The target was the NYN domain-containing protein from an Armatimonadota bacterium.

Target sequence: MKTSEIHRASNHGGTTHTKSPQTFVIVDGANLFQTAKRFELYYRRKKVSARSLCELDRGDGSVRVDLYRLMHLLQIEYEPFLSPPVLVSGAHVGLHPTLHYAVEAGFELREIPMKAGSRERGVDQLLTFELGQVTARSRPDQVRIVLVAGDKDYAPSVRRLVELRFQVEVLFYSGPEGCLTSRDLREAATRFRTLDQAHQGLTFQERSQHGRPYLA

Starting minibinder sequence: NRRLRELKEFFAFLFDYVFERLEEDGDESDEDRNERMRRILERLANFALRHFPSDEEFRELGEEMLKNADDPNYFEEARRKAFRLFQERQ

Structure prediction before any mutation:
Amino acid sequence: MKTSEIHRASNHGGTTHTKSPQTFVIVDGANLFQTAKRFELYYRRKKVSARSLCELDRGDGSVRVDLYRLMHLLQIEYEPFLSPPVLVSGAHVGLHPTLHYAVEAGFELREIPMKAGSRERGVDQLLTFELGQVTARSRPDQVRIVLVAGDKDYAPSVRRLVELRFQVEVLFYSGPEGCLTSRDLREAATRFRTLDQAHQGLTFQERSQHGRPYLA
Amino acid sequence: NRRLRELKEFFAFLFDYVFERLEEDGDESDEDRNERMRRILERLANFALRHFPSDEEFRELGEEMLKNADDPNYFEEARRKAFRLFQERQ
């Protein structure tokens, strides 16, 4: 059976001659959502300078990431998956309905109960644990790792994965002068791919009442 | 159906997104780029066939994309057709 024929006839199954690695996708939910809100100030308002964007700690709170669209984009770019894309997020007591939609969109949701001041440690640790599980179950040539995050704290783990010969792609916002993704993380990864051009397609603004719903 | 129209708009957007990323990797050999393009076209075709089965024009585009996935020059034609179909439906 020819590789191209297998690829066309069975998008869902591996064969005896697996030539392409499967993709493991893991998303730092809060990092993504907050950075999308920051990027909106630069992208759509045009009143925020590049310098101001890099220095701001906040963004447009009405902007949300459409998780169904994110999943579709991941499927188009990265299938076949090793397992469903993982989304890691702090569970801030039902404060953000986006987590409900993550499961509906097909993500495997990893929630961490959060208290003030502990969120960063728990999310980074769980995400790093998930990455370790991938390396325990897969050889480097069998998996491509896609990390959707921009935080410098992931750079040591990514660097270690690359030292072990894993392909680690970072998919995240770049922003002006690349300031929205840590330089340490970009340099640690095998490849960096930007979400900047995808921002308009992936996001929407939630209006007061009767805001635009997520796409199904 | 507003939800269906929005999904068609997003489908057309995916072509633009993929097109820009095809230009980002200058280190990729022509053979590797063509293989990546082939896989992406097949995924886009399957997207259209899965989500728009009752829309003859989108279904026909999806079938055409599967037939032509091995042609490295076909992507731009598929992109243009998808965009035109979206615009005609507005």
């Amino acid at each position: 059976m020819k590789t191209s024929e297998i690829h066309r006839a069975s998008n869902h199954g591996g064969t005896t001659h697996t030539k392409s690695p499967q993709t493991f996708v893991i998303v730092d939910g809060a990092n993504l959502f907050q950075t999308a809100k920051r990027f909106e100030l630069y992208y759509r308002r045009k009143k925020v300078s590049a310098r101001s964007l890099c220095e701001l700690d906040r963004g447009d709170g009405s902007v949300r990431v459409d998780l169904y669209r994110l999943m579709h984009l991941l499927q188009i770019e990265y299938e076949p998956f090793l397992s469903p894309p993982v989304l890691v997020s702090g569970a801030h007591v039902g404060l953000h309905p986006t987590l409900h939609y993550a499961v509906e969109a097909g993500f495997e949701l990893r929630e961490i109960p959060m208290k003030a001041g502990s969120r960063e440690r728990g999310v980074d640790q769980l995400l790093t644990f998930e990455l370790g599980q991938v390396t325990a179950r897969s050889r480097p040539d069998q998996v491509r790792i896609v990390l959707v995050a921009g935080d410098k704290d992931y750079a040591p783990s990514v660097r270690r994965l690359v030292e072990l010969r894993f392909q680690v792609e970072v998919l995240f916002y770049s922003g002006p002068e690349g300031c929205l993704t840590s330089r340490d993380l970009r340099e640690a990864a095998t490849r960096f791919r930007t979400l900047d051009q995808a921002h308009q397609g992936l996001t929407f603004q939630e209006r007061s009442q009767h805001g635009r719903p997520y796409l199904a | 159906n507003r939800r269906l129209r929005e999904l068609k708009e997003f489908f057309a957007f995916l072509f633009d997104y993929v097109f820009e990323r095809l230009e980002e990797d200058g280190d990729e050999s022509d053979e590797d780029r063509n293989e990546r393009m082939r896989r992406i076209l097949e995924r886009l075709a399957n997207f259209a066939l899965r989500h728009f089965p009752s829309d003859e024009e989108f279904r026909e585009l999806g079938e055409e994309m599967l037939k032509n996935a091995d042609d490295p020059n076909y992507f731009e034609e598929a992109r243009r057709k998808a965009f035109r179909l979206f615009q005609e439906r507005q």

All structures and binding outcomes described here were computational predictions, and none was measured.

## Step 1: L7Q/Y17F/F47R

Versus the starting design, the L7Q/Y17F/F47R variant was predicted to be a much weaker binder and was dropped. In binder helix 1, L7 had grazed target A216 and Y17 had rested on target L73 and A198, while F47 in helix 2 had lain against target H72. The variant could not be placed reliably. Replacing a packing ring with charged arginine may have been costly, but no swap was isolated.

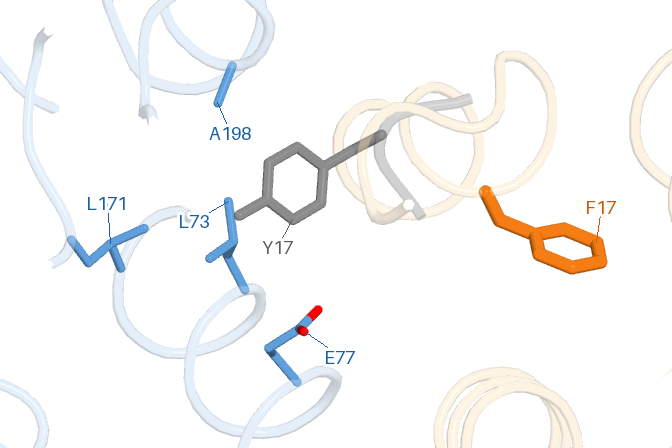
Y17F overlaid on the earlier pose, with the old side chain gray, the new one orange and target L73, E77, L171 and A198 blue. Throughout, dashed lines are the polar contacts of just the one model drawn; the text follows the consensus of the predictions, so the two can differ.

## Step 2: E6M/Y17K/R38L

With E6M/Y17K/R38L, the target was expected to be held far more weakly, so the starting design was retained. No dependable binding mode emerged. Binder E6 had only brushed target R69, and binder R38 had lacked a stable partner. Suspicion therefore fell on Y17K, which put a charge where an aromatic ring had covered the target's nonpolar L73 and A198.

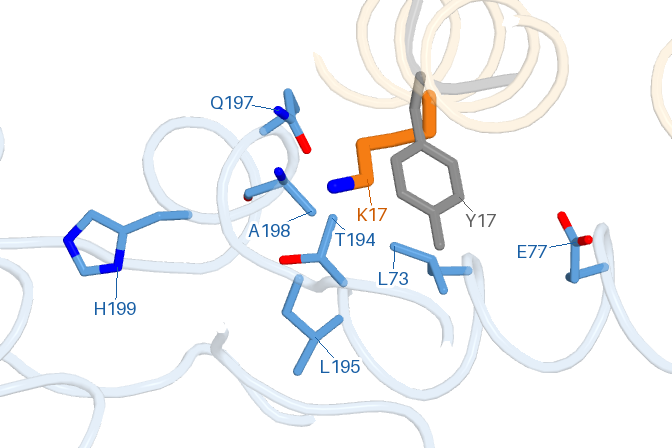
Y17K overlaid on the earlier pose, with target L73, E77 and A198.

## Step 3: F10L/R21Q/H51F

Predicted binding after F10L/R21Q/H51F was about the same, and the swaps were not kept. In binder helix 1, L10 preserved the packing on target R69 and H72. Q21 kept a hydrogen bond to the target T194 backbone but gave up salt bridges to E77 and E169 and a hydrogen bond to Y78. It also removed a positive charge beside target R193, perhaps offsetting those losses. Binder F51 found no lasting contact, and the pose shifted.

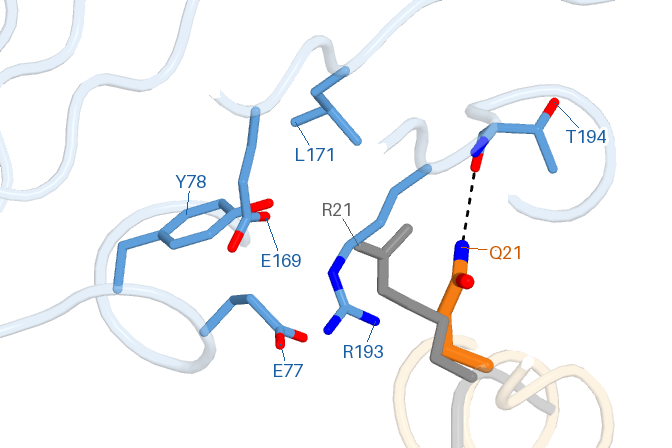
R21Q with target E77, Y78, E169, R193 and T194.

## Step 4: F10L/R21Q/E28L

The F10L/R21Q/E28L swaps enhanced predicted affinity and were carried forward. Binder L10 and Q21 behaved as in step 3, while loop residue 28, previously unengaged, now packed against target R191, plausibly along its aliphatic stem. Binder F13 gained packing on target R69 and L202, and binder L14 on target H72. The advantage over step 3 could have come from adding L28, retaining H51, or both.

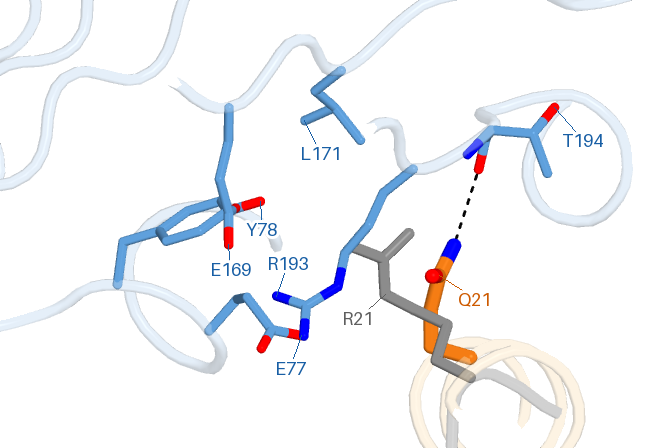
R21Q beside target E77, E169, L171, R193 and T194.

## Step 5: V18A/R43Y

The computed effect of V18A/R43Y was to raise affinity, and both swaps were kept. In binder helix 2, R43 had packed on target I76 and E79 and bonded to their backbone. Y43 instead hydrogen-bonded to target H72 and Q75 and lay against Q75 and I76, a partly polar patch that appeared to suit a ring bearing a hydroxyl. In helix 1, A18 settled against target I76, which valine had hardly touched, suggesting a closer approach.

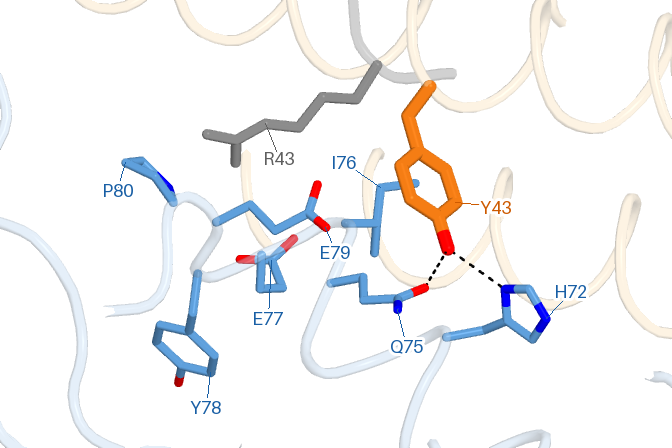
R43Y with target H72, Q75, I76 and E79.

## Step 6: L7K/A18Y/H51F

Had L7K/A18Y/H51F gone ahead, the best design so far would have remained much the better binder, according to the prediction. The variant had no trustworthy pose. Binder L7 had packed on target Y214, A18 had sat against target I76, and H51 had skimmed target A216. Tyrosine may have been too large for the alanine's site, although the other swaps could have contributed.

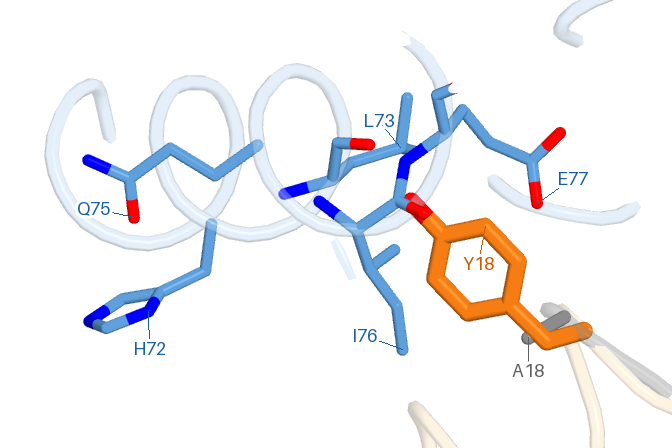
A18Y overlaid on the earlier pose, with target L73, I76 and E77.

## Step 7: L7R/N73E

Versus the best design so far, L7R/N73E was predicted to be the weaker binder and was set aside. Binder position 7 traded packing on target Y214 for a hydrogen bond to the L215 backbone, and binder E6 also left Y214. Position 73, in binder helix 4, had no persistent contact before or after, so arginine near the start of helix 1 seemed the likelier cause.

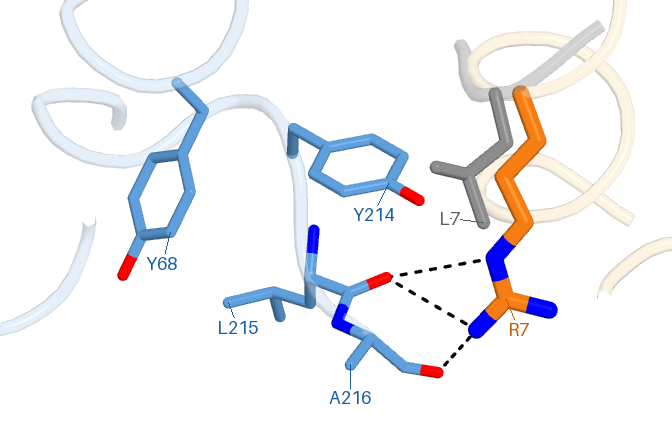
L7R with target Y68, Y214, L215 and A216.

## Step 8: R3Y/F13M/A18L

With R3Y/F13M/A18L, all in binder helix 1, the target was expected to be held much more weakly, and the set was rejected. No reliable complex was obtained. R3 had been peripheral, whereas F13 had covered target L73, A198, G201 and L202, and A18 had met target I76. As in step 6, a bulkier residue 18 may have crowded the interface.

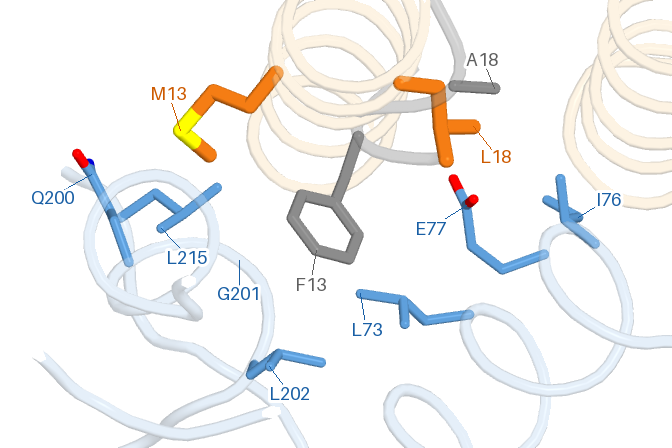
F13M and A18L with target L73, I76, G201 and L202.

## Step 9: E6K/F13W/Y43E

Modelled binding after E6K/F13W/Y43E was far weaker, and the swaps were discarded. The variant's placement was uncertain, and all three binder sites had been in use: E6 on target Y214, F13 around target L202, and Y43 at target H72, Q75 and I76. Tryptophan may have overfilled its site, and glutamate probably could not replace tyrosine's broad packing face.

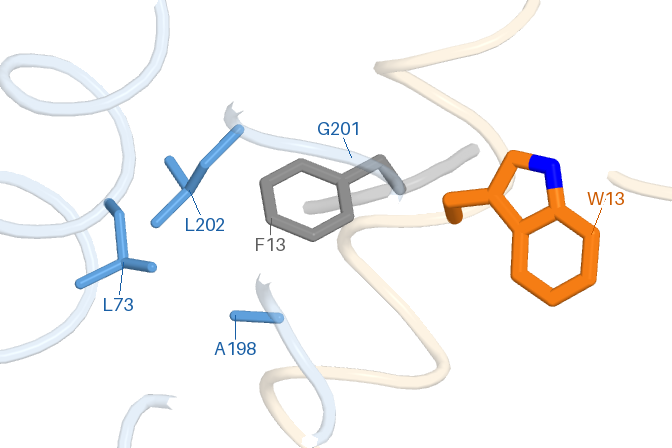
F13W overlaid on the earlier pose, with target L73, A198, G201 and L202.

## Step 10: L7K/F13Y

The L7K/F13Y swaps sharply reduced predicted affinity and were not retained. New contacts could not be assigned with confidence. Tyrosine added a hydroxyl where binder F13 had faced nonpolar target L73, A198 and L202, and burying that group without a partner would be unfavorable. However, lysine again put a positive charge where binder L7 had met target Y214, so either swap could have been responsible.

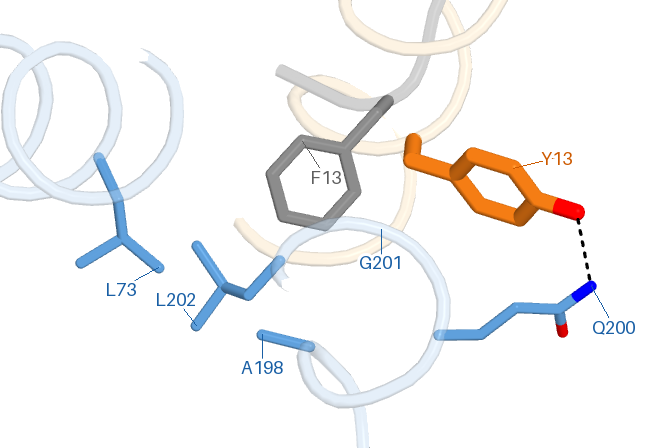
F13Y with target L73, A198, G201 and L202.

## Step 11: L7N/F13M/R39A

The computed effect of L7N/F13M/R39A was to leave affinity roughly unchanged, so the best design so far stood. Binder N7 lost the packing on target Y214, and A39 in helix 2 lost a hydrogen bond to the target E79 backbone. M13 still reached target G201 and L202. The pose shifted, with binder L14 meeting target L73 and binder Y17 bonding to the target T194 backbone, possibly in compensation. Tolerance of methionine here pointed toward the other swaps in step 8.

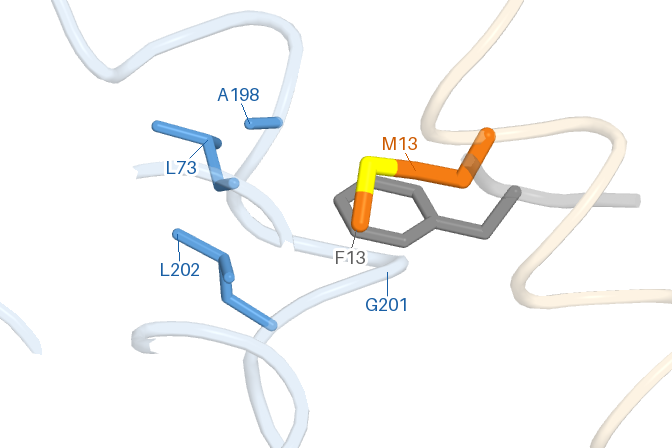
F13M with target L73, A198, G201 and L202.

## Step 12: L7F/Y43F/R50G

Had L7F/Y43F/R50G gone ahead, the best design so far would have been the better predicted binder by a wide margin. No convincing pose was found. Phenylalanine lacked the hydroxyl with which binder Y43 had presumably bonded to target H72 and Q75. That loss was not isolated, since glycine could have loosened binder helix 2 and F7 added bulk beside target Y214.

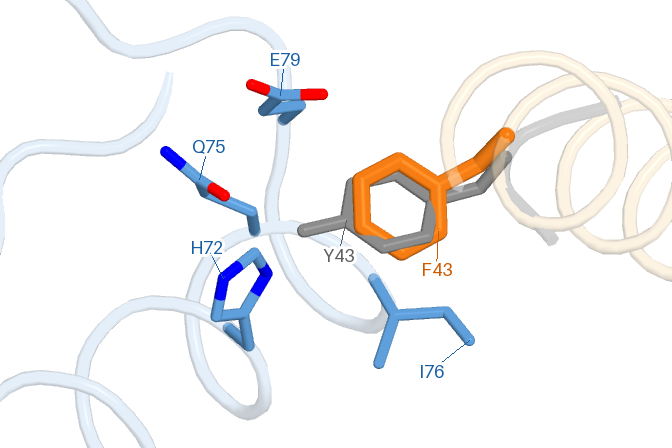
Y43F overlaid on the earlier pose, with target H72, Q75 and I76.

## Step 13: D25Q/Y43T/R50Q

Versus the best design so far, D25Q/Y43T/R50Q was predicted to bind far more weakly and was dropped. Its position on the target was unresolved. The swap at binder loop residue D25 removed the charge behind a salt bridge with target R191, and threonine was probably too short to reproduce the contacts of binder Y43. Binder R50 had made only glancing contact with target A216.

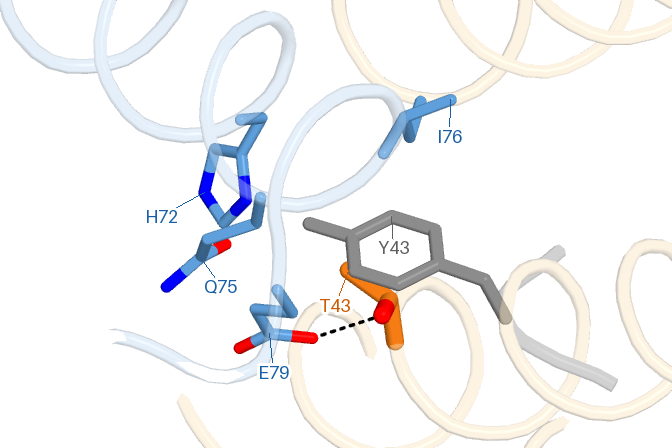
Y43T with target H72, Q75, I76 and E79.

## Step 14: R3F/L44F/R50Y

With R3F/L44F/R50Y, the target was expected to be held far less tightly, and none of the swaps was adopted. The variant lacked a credible bound arrangement. Both binder arginines had been marginal to the interface, but L44 in helix 2 had packed on target I76. A larger, rigid ring there may have disturbed the fit around that isoleucine.

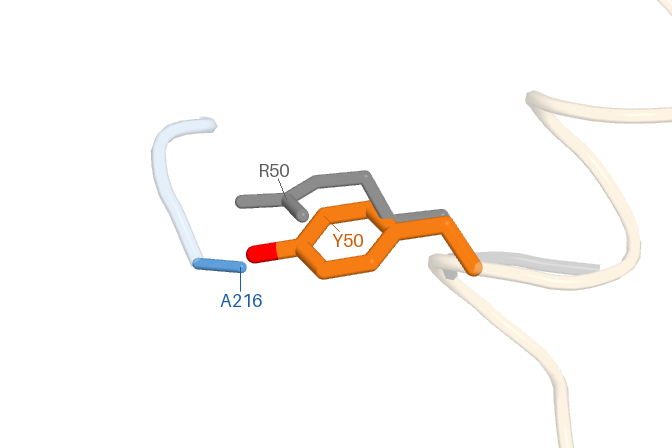
R50Y overlaid on the earlier pose, with target A216.

## Step 15: L7N/L10F/Y43R

Predicted binding after L7N/L10F/Y43R was much weaker, and the set was rejected. The pose shifted and new contacts formed: binder N7 hydrogen-bonded to target R69, F10 reached target G201, and R43 made a salt bridge with target E79. However, position 43 lost its hydrogen bond to target H72, and binder F13 came away from target G201 and L202. The added contacts apparently did not make up for those displaced.

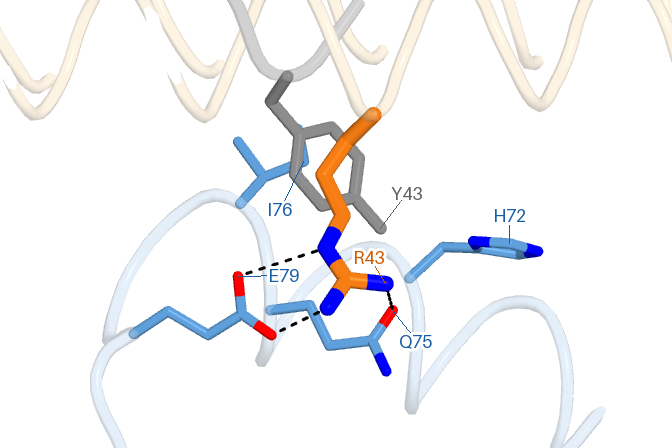
Y43R with target H72, Q75, I76 and E79.

## Step 16: L14N/Y17D/R36V

The L14N/Y17D/R36V swaps greatly reduced modelled affinity and were discarded. The binder could not be positioned with any certainty. Its L14 had packed on target H72 and I76, its Y17 on target L73, E77 and A198, and its R36 had paired with E77. Small polar residues probably stripped helix 1 of packing surface, while aspartate may have repelled target E77 just as that residue lost its salt bridge.

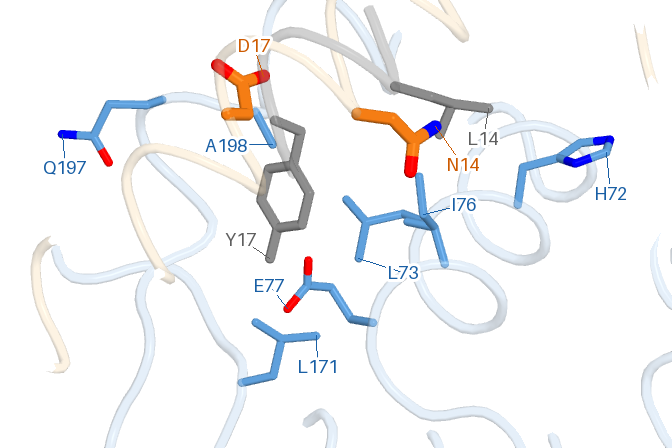
Y17D and L14N overlaid on the earlier pose, with target H72, L73, I76, E77 and A198.

## Step 17: E6W/R36E/I40S

The computed effect of E6W/R36E/I40S was to lower affinity steeply, and the swaps were not kept. Binder W6 packed on target R69 in place of Y214. In helix 2, E36 lost the salt bridge to target E77, and S40 met target I76 while binder A18 slipped off it. These losses may have outweighed any relief from removing a positive charge near target R193.

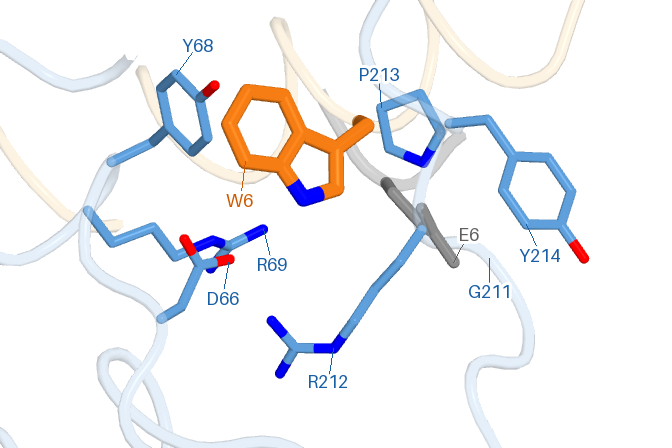
E6W with target D66, Y68, R69 and Y214.

## Step 18: K8Q/E20R/F83Q

With K8Q/E20R/F83Q in place, the best design so far was predicted to be outperformed, and the swaps were adopted. Binder positions 8 in helix 1 and 83 in helix 4 made no consistent target contact, and position 20 only grazed target Q197 before and after. Binder E6 lost its packing on target Y214. The contacts did not explain the gain.

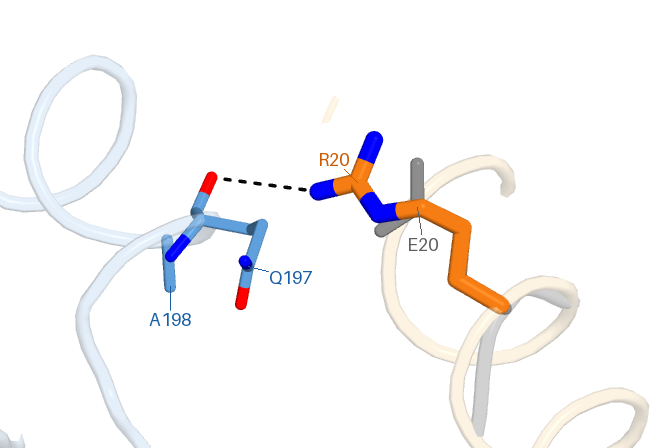
E20R with target Q197 and A198.

## The resulting design

The best design overall carried K8Q/F10L/V18A/E20R/R21Q/E28L/R43Y/F83Q. It had a confidently modelled interface and was predicted to bind far better than the starting design.

Final sequence: NRRLRELQELFAFLFDYAFRQLEEDGDLSDEDRNERMRRILEYLANFALRHFPSDEEFRELGEEMLKNADDPNYFEEARRKAQRLFQERQ

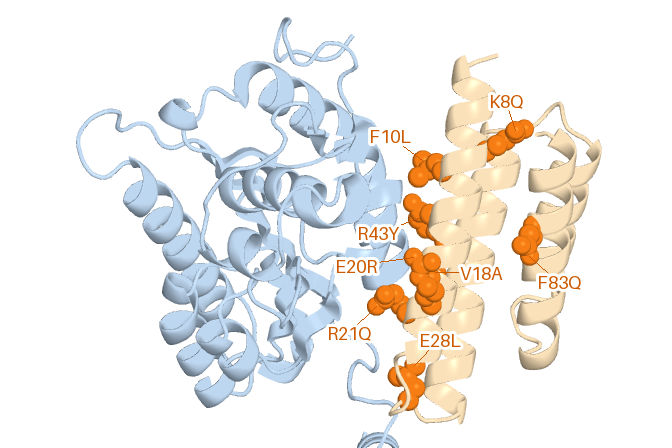
The whole final complex, with the target pale blue, the binder pale orange and side chains that differ from the start as orange spheres.

## What the target wanted from a binder

The predictions favored a largely nonpolar face on binder helix 1: leucines at 10 and 14 against target H72, phenylalanine at 13 on target L73, A198, G201 and L202, tyrosine at 17 over target L73 and A198, and a small residue at 18 against target I76. On helix 2 they favored tyrosine at 43, bonding to target H72 and Q75, with L44 and F47 packing nearby. Polar binder residues completed the interface, with E9 paired to target R69, R36 to target E77, D25 to target R191 and R193, and neutral Q21 bonded to R193.

Because swaps always came in groups, the features to avoid could only be inferred. The predictions disfavored variants with bulky residues at binder position 18, larger rings at 13, phenylalanine at 44, positive charge at 7, either charge at 17, or loss of L14, D25, R36 or Y43. Methionine at 13 and asparagine at 7 were tolerated in one combination. Overall, preserving the close fit around target H72, L73 and I76 appeared to matter more than adding salt bridges.